Side-chain replacements in a minibinder against a TfoX C-terminal domain-containing protein

The target, a TfoX C-terminal domain-containing protein from Elstera cyanobacteriorum, is represented by this sequence: MDDLAQALNLGPRTAARLREVGIETFDQLAEVGAVDAWHRLRFRFGPAVTRTALYALAGALGGYPWQHLPDALKADLDAVAQKGRDAS

The starting binder is a minibinder of 72 residues: MSREERREQLEFFRRIPEERIARDKARLRELERLIESGVATPSILREAKILRARIRMNEWFAERLEARLRAQ

Predicted starting complex, target first:
């Protein structure tokens, strides 16, 4: 049973991509965190991995449909993700 | 939307992660008691891990919303 593919906001395609970057279970996703998981996906798969994927990961961990995240939280996620890229 | 309306929206939305944290912690305490008593099925262990992750994420959400309210 692929628990990532059955997680909120995540489907079989996203689960398969997460597996390719070493994240096979929801527990592993929670340990890595949404921003770091998104960076792994972005590094591996390029611009096809959009900011919507970041919100989907954070929502999955928090228990929210990504569409329900308020704009303020999306902006905070974006800021953390941008800092990670700039710190490289 | 006015500044006051935006502040009210932030205050309203801040309560959602806080209420979810409270609910998830209560459920986690129940599961932890079962685990300590030796009733640690795979389903119970998995739910506990999911709740811990959800609590951590919602604590981050709540802190970010609190910081924005302080900046208002």
């Amino acid at each position: 049973m692929d628990d990532l593919a059955q997680a909120l906001n995540l489907g079989p395609r996203t689960a398969a991509r997460l597996r390719e970057v070493g994240i096979e279970t929801f527990d592993q996703l929670a340990e890595v965190g949404a921003v770091d998981a998104w960076h792994r996906l972005r590094f591996r798969f390029g611009p096809a991995v959009t900011r919507t994927a970041l919100y989907a990961l954070a929502g999955a961990l928090g228990g929210y449909p990504w569409q329900h995240l308020p704009d303020a939280l999306k902006a905070d996620l974006d800021a953390v993700a941008q800092k990670g890229r700039d710190a490289s | 939307m006015s500044r006051e309306e935006r502040r009210e929206q932030l205050e309203f939305f801040r309560r959602i992660p806080e209420e979810r944290i409270a609910r998830d912690k209560a459920r986690l305490r129940e599961l932890e008691r079962l685990i300590e008593s030796g009733v640690a099925t795979p389903s119970i262990l998995r739910e506990a891990k999911i709740l811990r992750a959800r609590i951590r994420m919602n604590e981050w959400f709540a802190e970010r919303l609190e910081a924005r309210l302080r900046a208002q």

The site on the target includes an acidic patch around Asp27, a largely nonpolar stretch from Ala58 to Gly62, a loop carrying Gly63, Tyr64, Leu69 and Pro70, and a helix presenting Ala72, Leu73, Asp76 and Leu77. The binder's first helix meets the loop, while its second helix runs across the whole site.

The structures described here are computational models, and every effect on binding is computed rather than measured in an experiment. Each variant is made from the parent, meaning the best design so far, and is judged against it.

The first variant changes binder Met57 to Gln and Arg68 to Trp. The calculation strongly disfavors it. In the parent, Met57 lies against target Ala58, Leu61 and Gly62, while Arg68 hydrogen bonds to the backbone of target Ala72 and forms a salt bridge with target Asp76. The variant cannot be placed reliably on the target, so its contacts are unknown. A polar amide on a nonpolar surface and the loss of a charge pair are both plausible costs, but this variant cannot separate them.

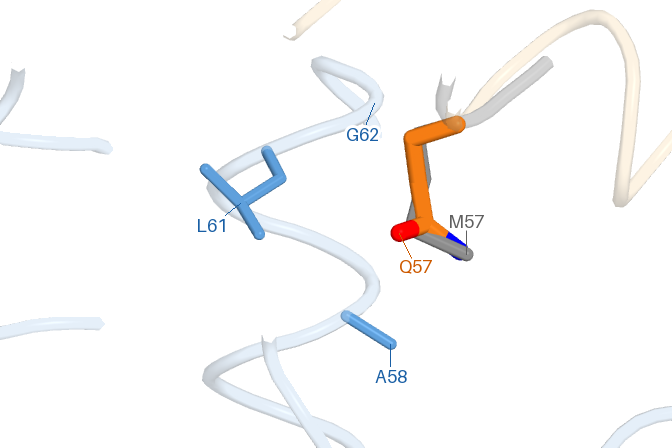
Binder Met57 to Gln beside target Ala58, Leu61 and Gly62, with the old side chain in gray, the new one in orange and target residues in blue. Throughout, dashed lines are the polar contacts of just the one model drawn; some don't hold up in repeat predictions, and the text doesn't count them.

Changing Asn58 to Lys, in the binder's second helix, is strongly disfavored. The parent's Asn58 hydrogen bonds to the backbone of target Gly62 and to target Tyr64, and also rests against that tyrosine. With lysine, no dependable model of the complex emerges. A short amide can both donate and accept hydrogen bonds, and a long, charged side chain that only donates probably cannot reproduce the arrangement.

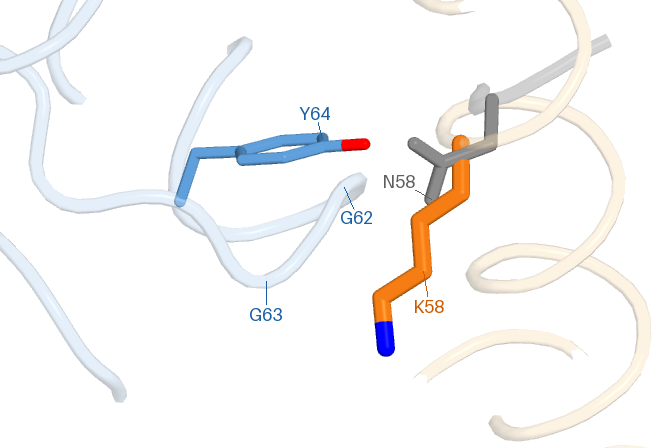
Binder Asn58 to Lys, with target Gly62, Gly63 and Tyr64.

In the binder's first helix, the next replacement is Arg20 to Glu, which the calculation disfavors. Arginine hydrogen bonds to the backbone of target Gly63 and lies along target Tyr64, whereas glutamate only grazes the tyrosine. Elsewhere, binder Gln9 gains contact with target Pro70 and binder Phe13 with target Tyr64 and Leu73, while binder Arg54 leaves target Gly62. The gains apparently do not make up for a shorter side chain that has no hydrogen to donate to a backbone carbonyl.

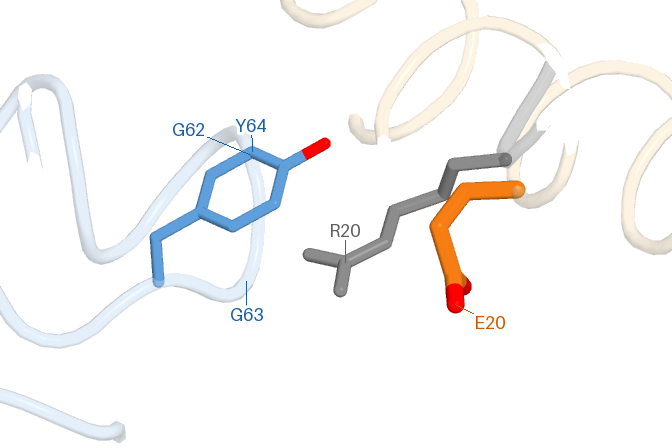
Binder Arg20 to Glu, with target Gly62, Gly63 and Tyr64.

Binder Met57 to Trp is then combined with Asn58 to Leu. The pair is disfavored by a wide margin, and the starting design remains the parent. No trustworthy placement is found. Tryptophan may be too bulky for the surface methionine covers near target Gly62, and leucine cannot make asparagine's hydrogen bonds to target Gly62 and Tyr64. Either replacement, or both, could be responsible.

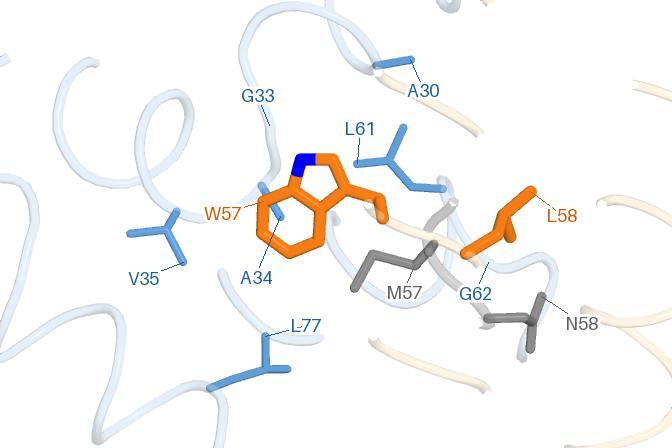
Binder Met57 to Trp and Asn58 to Leu, with target residues including Ala34, Leu61, Gly62 and Leu77.

Changing Lys49 to Arg, in the binder's second helix, is favored by the calculation, and this variant becomes the parent. Lysine touches target Asp27 and forms a salt bridge with it, and arginine keeps the salt bridge. No new partner appears, so the contacts alone do not explain the gain. One possibility is that arginine's flat guanidinium group pairs with the carboxylate in a better geometry.

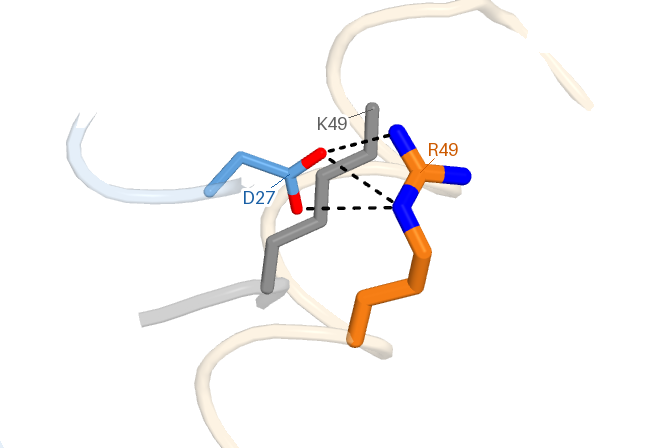
Binder Lys49 to Arg, with target Asp27.

The next variant carries binder Ile16 to Val and Arg68 to His. It is favored, and both replacements join Arg49 in the parent. In the first helix, valine rests on target Tyr64 as isoleucine did. Near the end of the second helix, histidine keeps the contact with target Ala72 and trades the salt bridge to target Asp76 for a hydrogen bond and close packing with the same residue. A compact polar ring may suit this spot, but the credit cannot be given to either replacement alone.

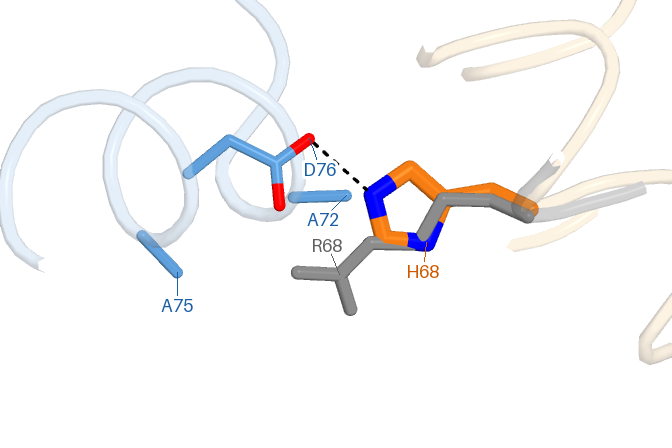
Binder Arg68 to His, with target Ala72, Ala75 and Asp76.

Pairing binder Gln9 to Trp with Trp60 to Leu gives a heavily disfavored variant. In the parent, Gln9 touches target Pro70 from the first helix, and Trp60 covers target Asp76 and Leu77 from the second. The variant has no reliable bound arrangement to inspect. It adds bulk beside the target's loop and removes a ring from the adjoining helix's contact surface, and this result cannot say which matters more.

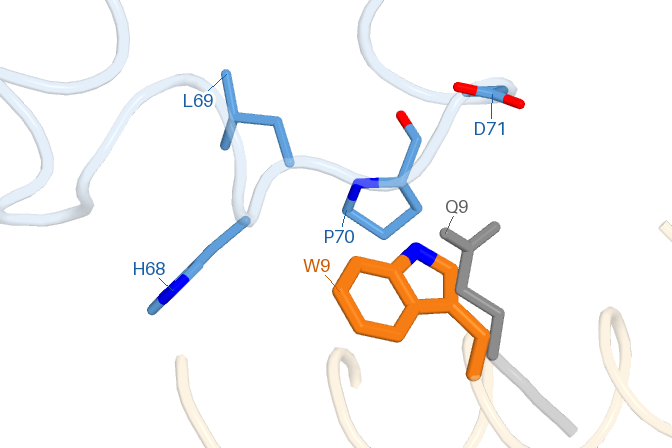
Binder Gln9 to Trp, overlaid on the parent's pose, with target His68, Leu69, Pro70 and Asp71.

Binder His68 to Trp, made alone, is strongly disfavored. Tryptophan still touches target Ala72, but it loses both the packing and the hydrogen bond that histidine makes with target Asp76. Arginine and histidine each offer that aspartate a polar partner, which suggests that engaging it matters more here than ring size. Trp68 may therefore have contributed to the first variant's result as well.

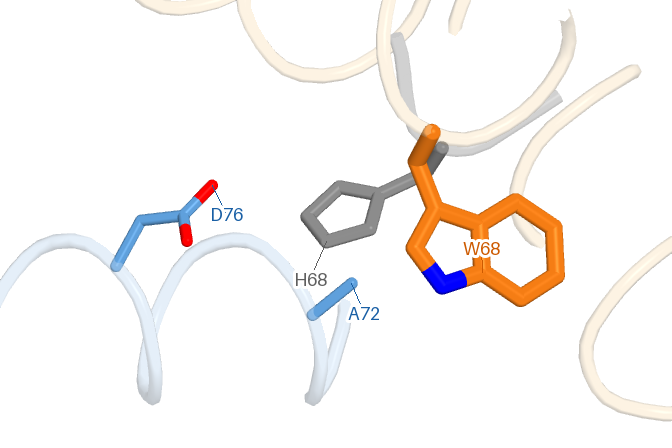
Binder His68 to Trp, with target Ala72 and Asp76.

Next comes binder Trp60 to Lys, which the calculation disfavors sharply. The parent's indole spreads over target Asp76 and Leu77, while the lysine variant cannot be positioned with any certainty. A positive charge might look attractive beside an aspartate, but a thin, flexible chain is probably a poor substitute for a broad ring over the neighboring leucine.

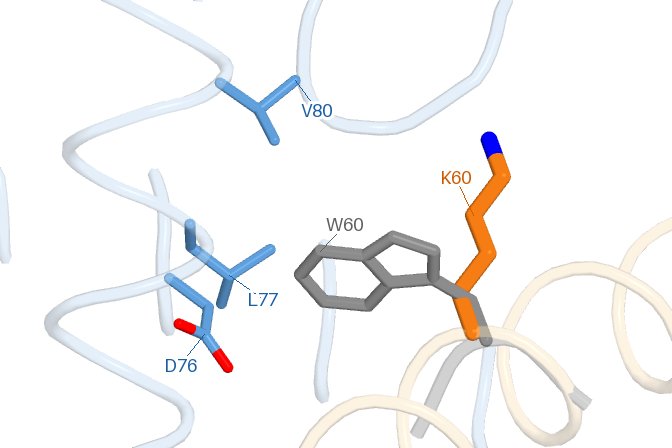
Binder Trp60 to Lys, overlaid on the parent's pose, with target Asp76, Leu77 and Val80.

On its own, binder Gln9 to Trp is strongly disfavored. Glutamine rests against target Pro70, but tryptophan makes no consistent contact with the target. Aromatic rings often stack well on proline, yet this one apparently finds no such fit, and the lost contact hardly explains so large a penalty. The result does show that the earlier pairing with Leu60 cannot be used to judge leucine.

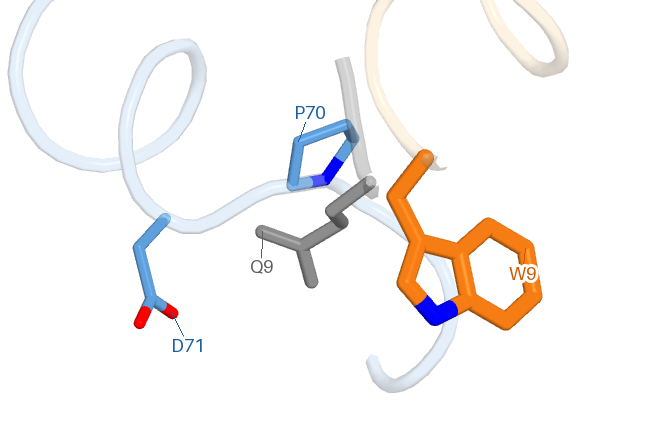
Binder Gln9 to Trp, with target Pro70 and Asp71.

With binder Trp60 to Met, the variant is disfavored by a large margin. Methionine holds no lasting contact where tryptophan covered target Asp76 and Leu77. Binder Ala53 also loses its contact with target Ala30, and binder Arg64 its packing against target Asp76. Hydrophobic character alone thus seems insufficient at position 60, where a rigid, flat side chain may help seat the surrounding helix.

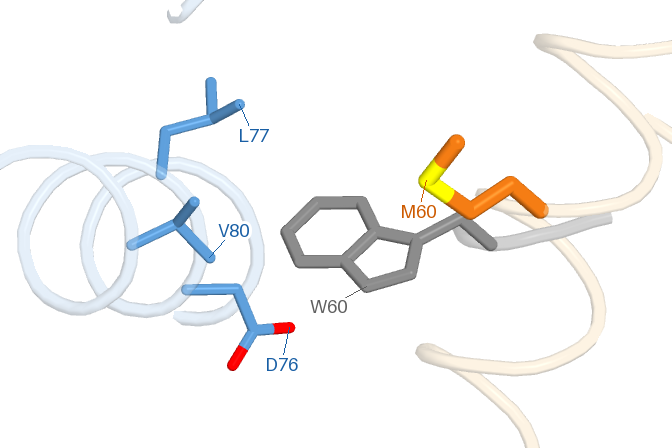
Binder Trp60 to Met, with target Asp76, Leu77 and Val80.

Another variant changes binder Arg49 to Trp, and the calculation strongly disfavors it. Tryptophan lies against target Asp27 and Glu31, but the salt bridge to Asp27 is gone. Both lysine and arginine supply a positive charge here, so the likely lesson is that this acidic patch needs a countercharge more than it needs to be covered.

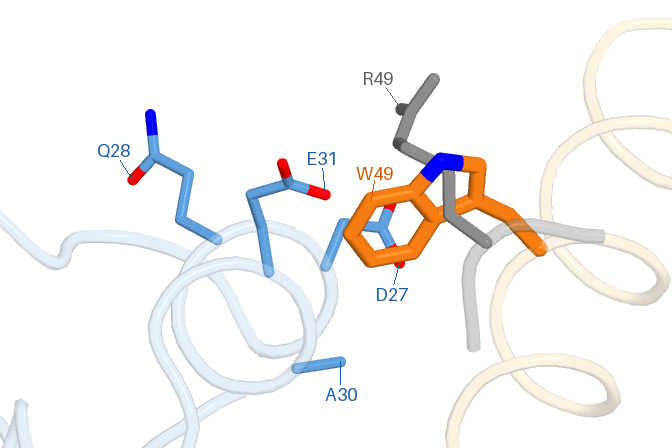
Binder Arg49 to Trp, with target Asp27, Gln28, Ala30 and Glu31.

Binder Arg46 to His and Phe61 to Asn, made together, are heavily disfavored. In the parent, Arg46 forms a salt bridge with target Asp3 and touches target Asp27, while Phe61 sits among target Ala58, Tyr64, Leu69 and Leu73. The variant yields no credible complex. A small polar amide would probably leave that hydrophobic hollow unfilled, and histidine would likely weaken the charge pair, but neither effect is isolated.

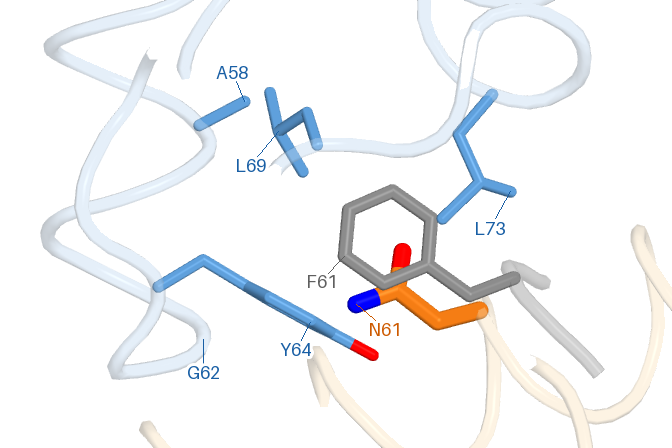
Binder Phe61 to Asn, with target Ala58, Gly62, Tyr64, Leu69 and Leu73.

With binder Trp60 to Phe, the variant is favored and becomes the new parent. Phenylalanine keeps the contacts with target Asp76 and Leu77 and adds target Val80. Its neighbor, binder Phe61, gives up target Ala58 and gains target Leu77. Set beside the lysine and methionine results, this suggests that position 60 needs an aromatic ring, and that the smaller ring settles better against the target helix.

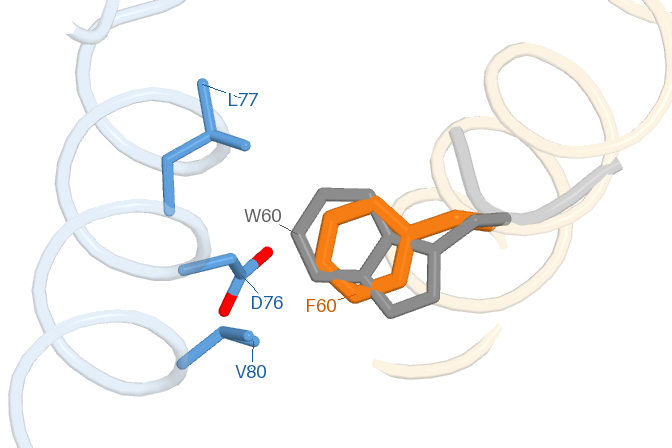
Binder Trp60 to Phe, with target Asp76, Leu77 and Val80.

The next variant combines Ile50 to Val with Ala53 to Val in the binder's second helix. The calculation disfavors it strongly. Ile50 lies against target Phe26 and Asp27, whereas Val50 has no stable partner. Val53 keeps alanine's contact with target Ala30 and also reaches target Phe26 and Leu61. Farther away, packing is lost between binder Leu10 and target Pro70, binder Arg49 and target Glu31, and binder Phe60 and target Asp76. Moving bulk along the helix may shift how the whole binder sits, though the share of each replacement is unknown.

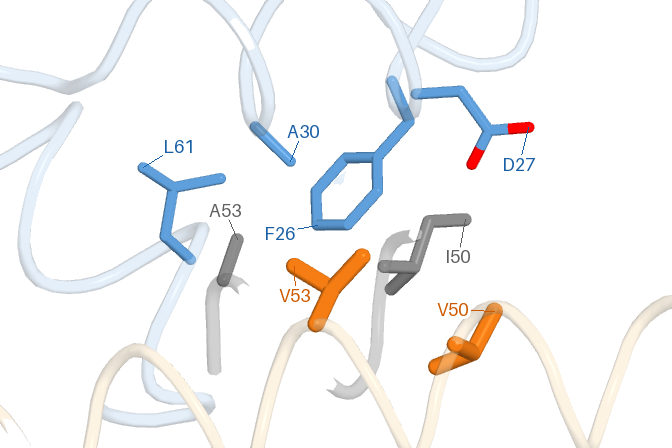
Binder Ile50 to Val and Ala53 to Val, with target Phe26, Asp27, Ala30 and Leu61.

Binder Met57 to Ile is neither clearly favored nor disfavored, so the parent keeps methionine. There, Met57 touches target Ala58 and Gly62. Isoleucine retains only the Ala58 contact, and binder Phe60 loses touch with target Leu77. That these losses cost so little suggests that another medium-sized hydrophobic side chain can do much the same job.

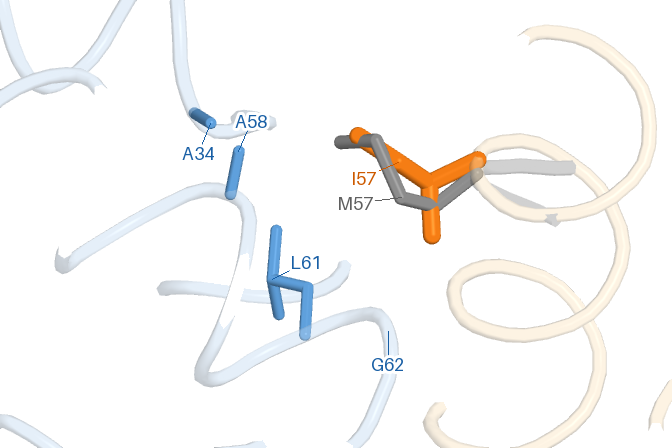
Binder Met57 to Ile, with target Ala34, Ala58, Leu61 and Gly62.

Changing binder Arg64 to Ala is disfavored by the calculation. Arginine lies against target Asp76 and forms a salt bridge with it, while alanine only brushes target Leu73 and Asp76. The loss of both reach and charge is the likely cause, in keeping with the apparent value of a polar partner for the same aspartate at binder position 68.

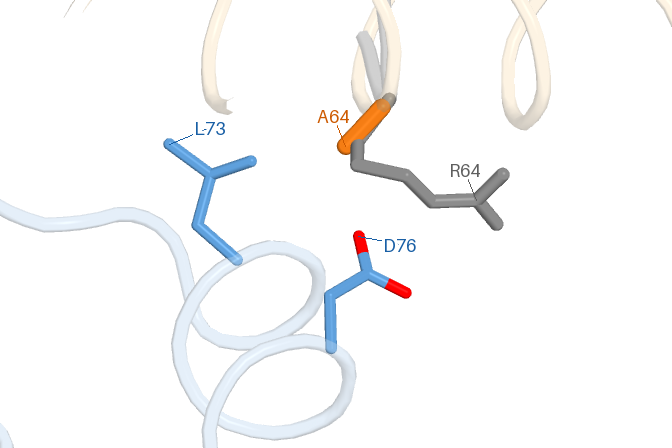
Binder Arg64 to Ala, with target Leu73 and Asp76.

The best design overall carries Ile16 to Val, Lys49 to Arg, Trp60 to Phe and Arg68 to His. The calculation strongly favors it over the starting binder and models its interface with confidence, although whether it really binds is unknown.

Its sequence is: MSREERREQLEFFRRVPEERIARDKARLRELERLIESGVATPSILREARILRARIRMNEFFAERLEAHLRAQ

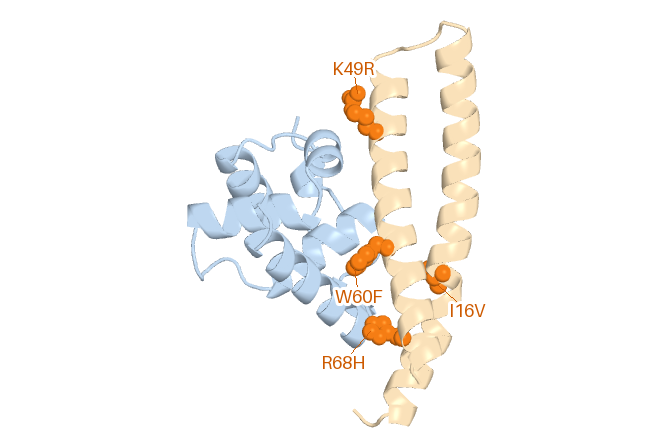
The whole final complex, with the target in pale blue, the binder in pale orange and the side chains that differ from the start as orange spheres.

Against this target, the predictions favor a binder whose second helix has a hydrophobic center. Position 60 does best with an aromatic ring over target Asp76, Leu77 and Val80, with phenylalanine ahead of tryptophan. Position 57 accepts methionine or isoleucine. Binder Phe61 sits among target Tyr64, Leu69, Leu73 and Leu77, while binder Ile50 and Ala53 face target Phe26 and Ala30. These three look worth keeping, though the evidence comes only from paired replacements.

Around that center, the predictions favor matched polar groups. Arginine at binder position 49 pairs with target Asp27 and Glu31 in the final model, and binder Arg64 and His68 both engage target Asp76, although histidine's benefit is seen only together with Val16. Binder Asn58 and Arg20 supply hydrogen bonds to the target backbone at Gly62 and Gly63 while resting on target Tyr64. For predicted binding, the replacements to avoid are tryptophan at binder positions 9, 49 and 68, lysine or methionine at 60, lysine at 58, glutamate at 20 and alanine at 64.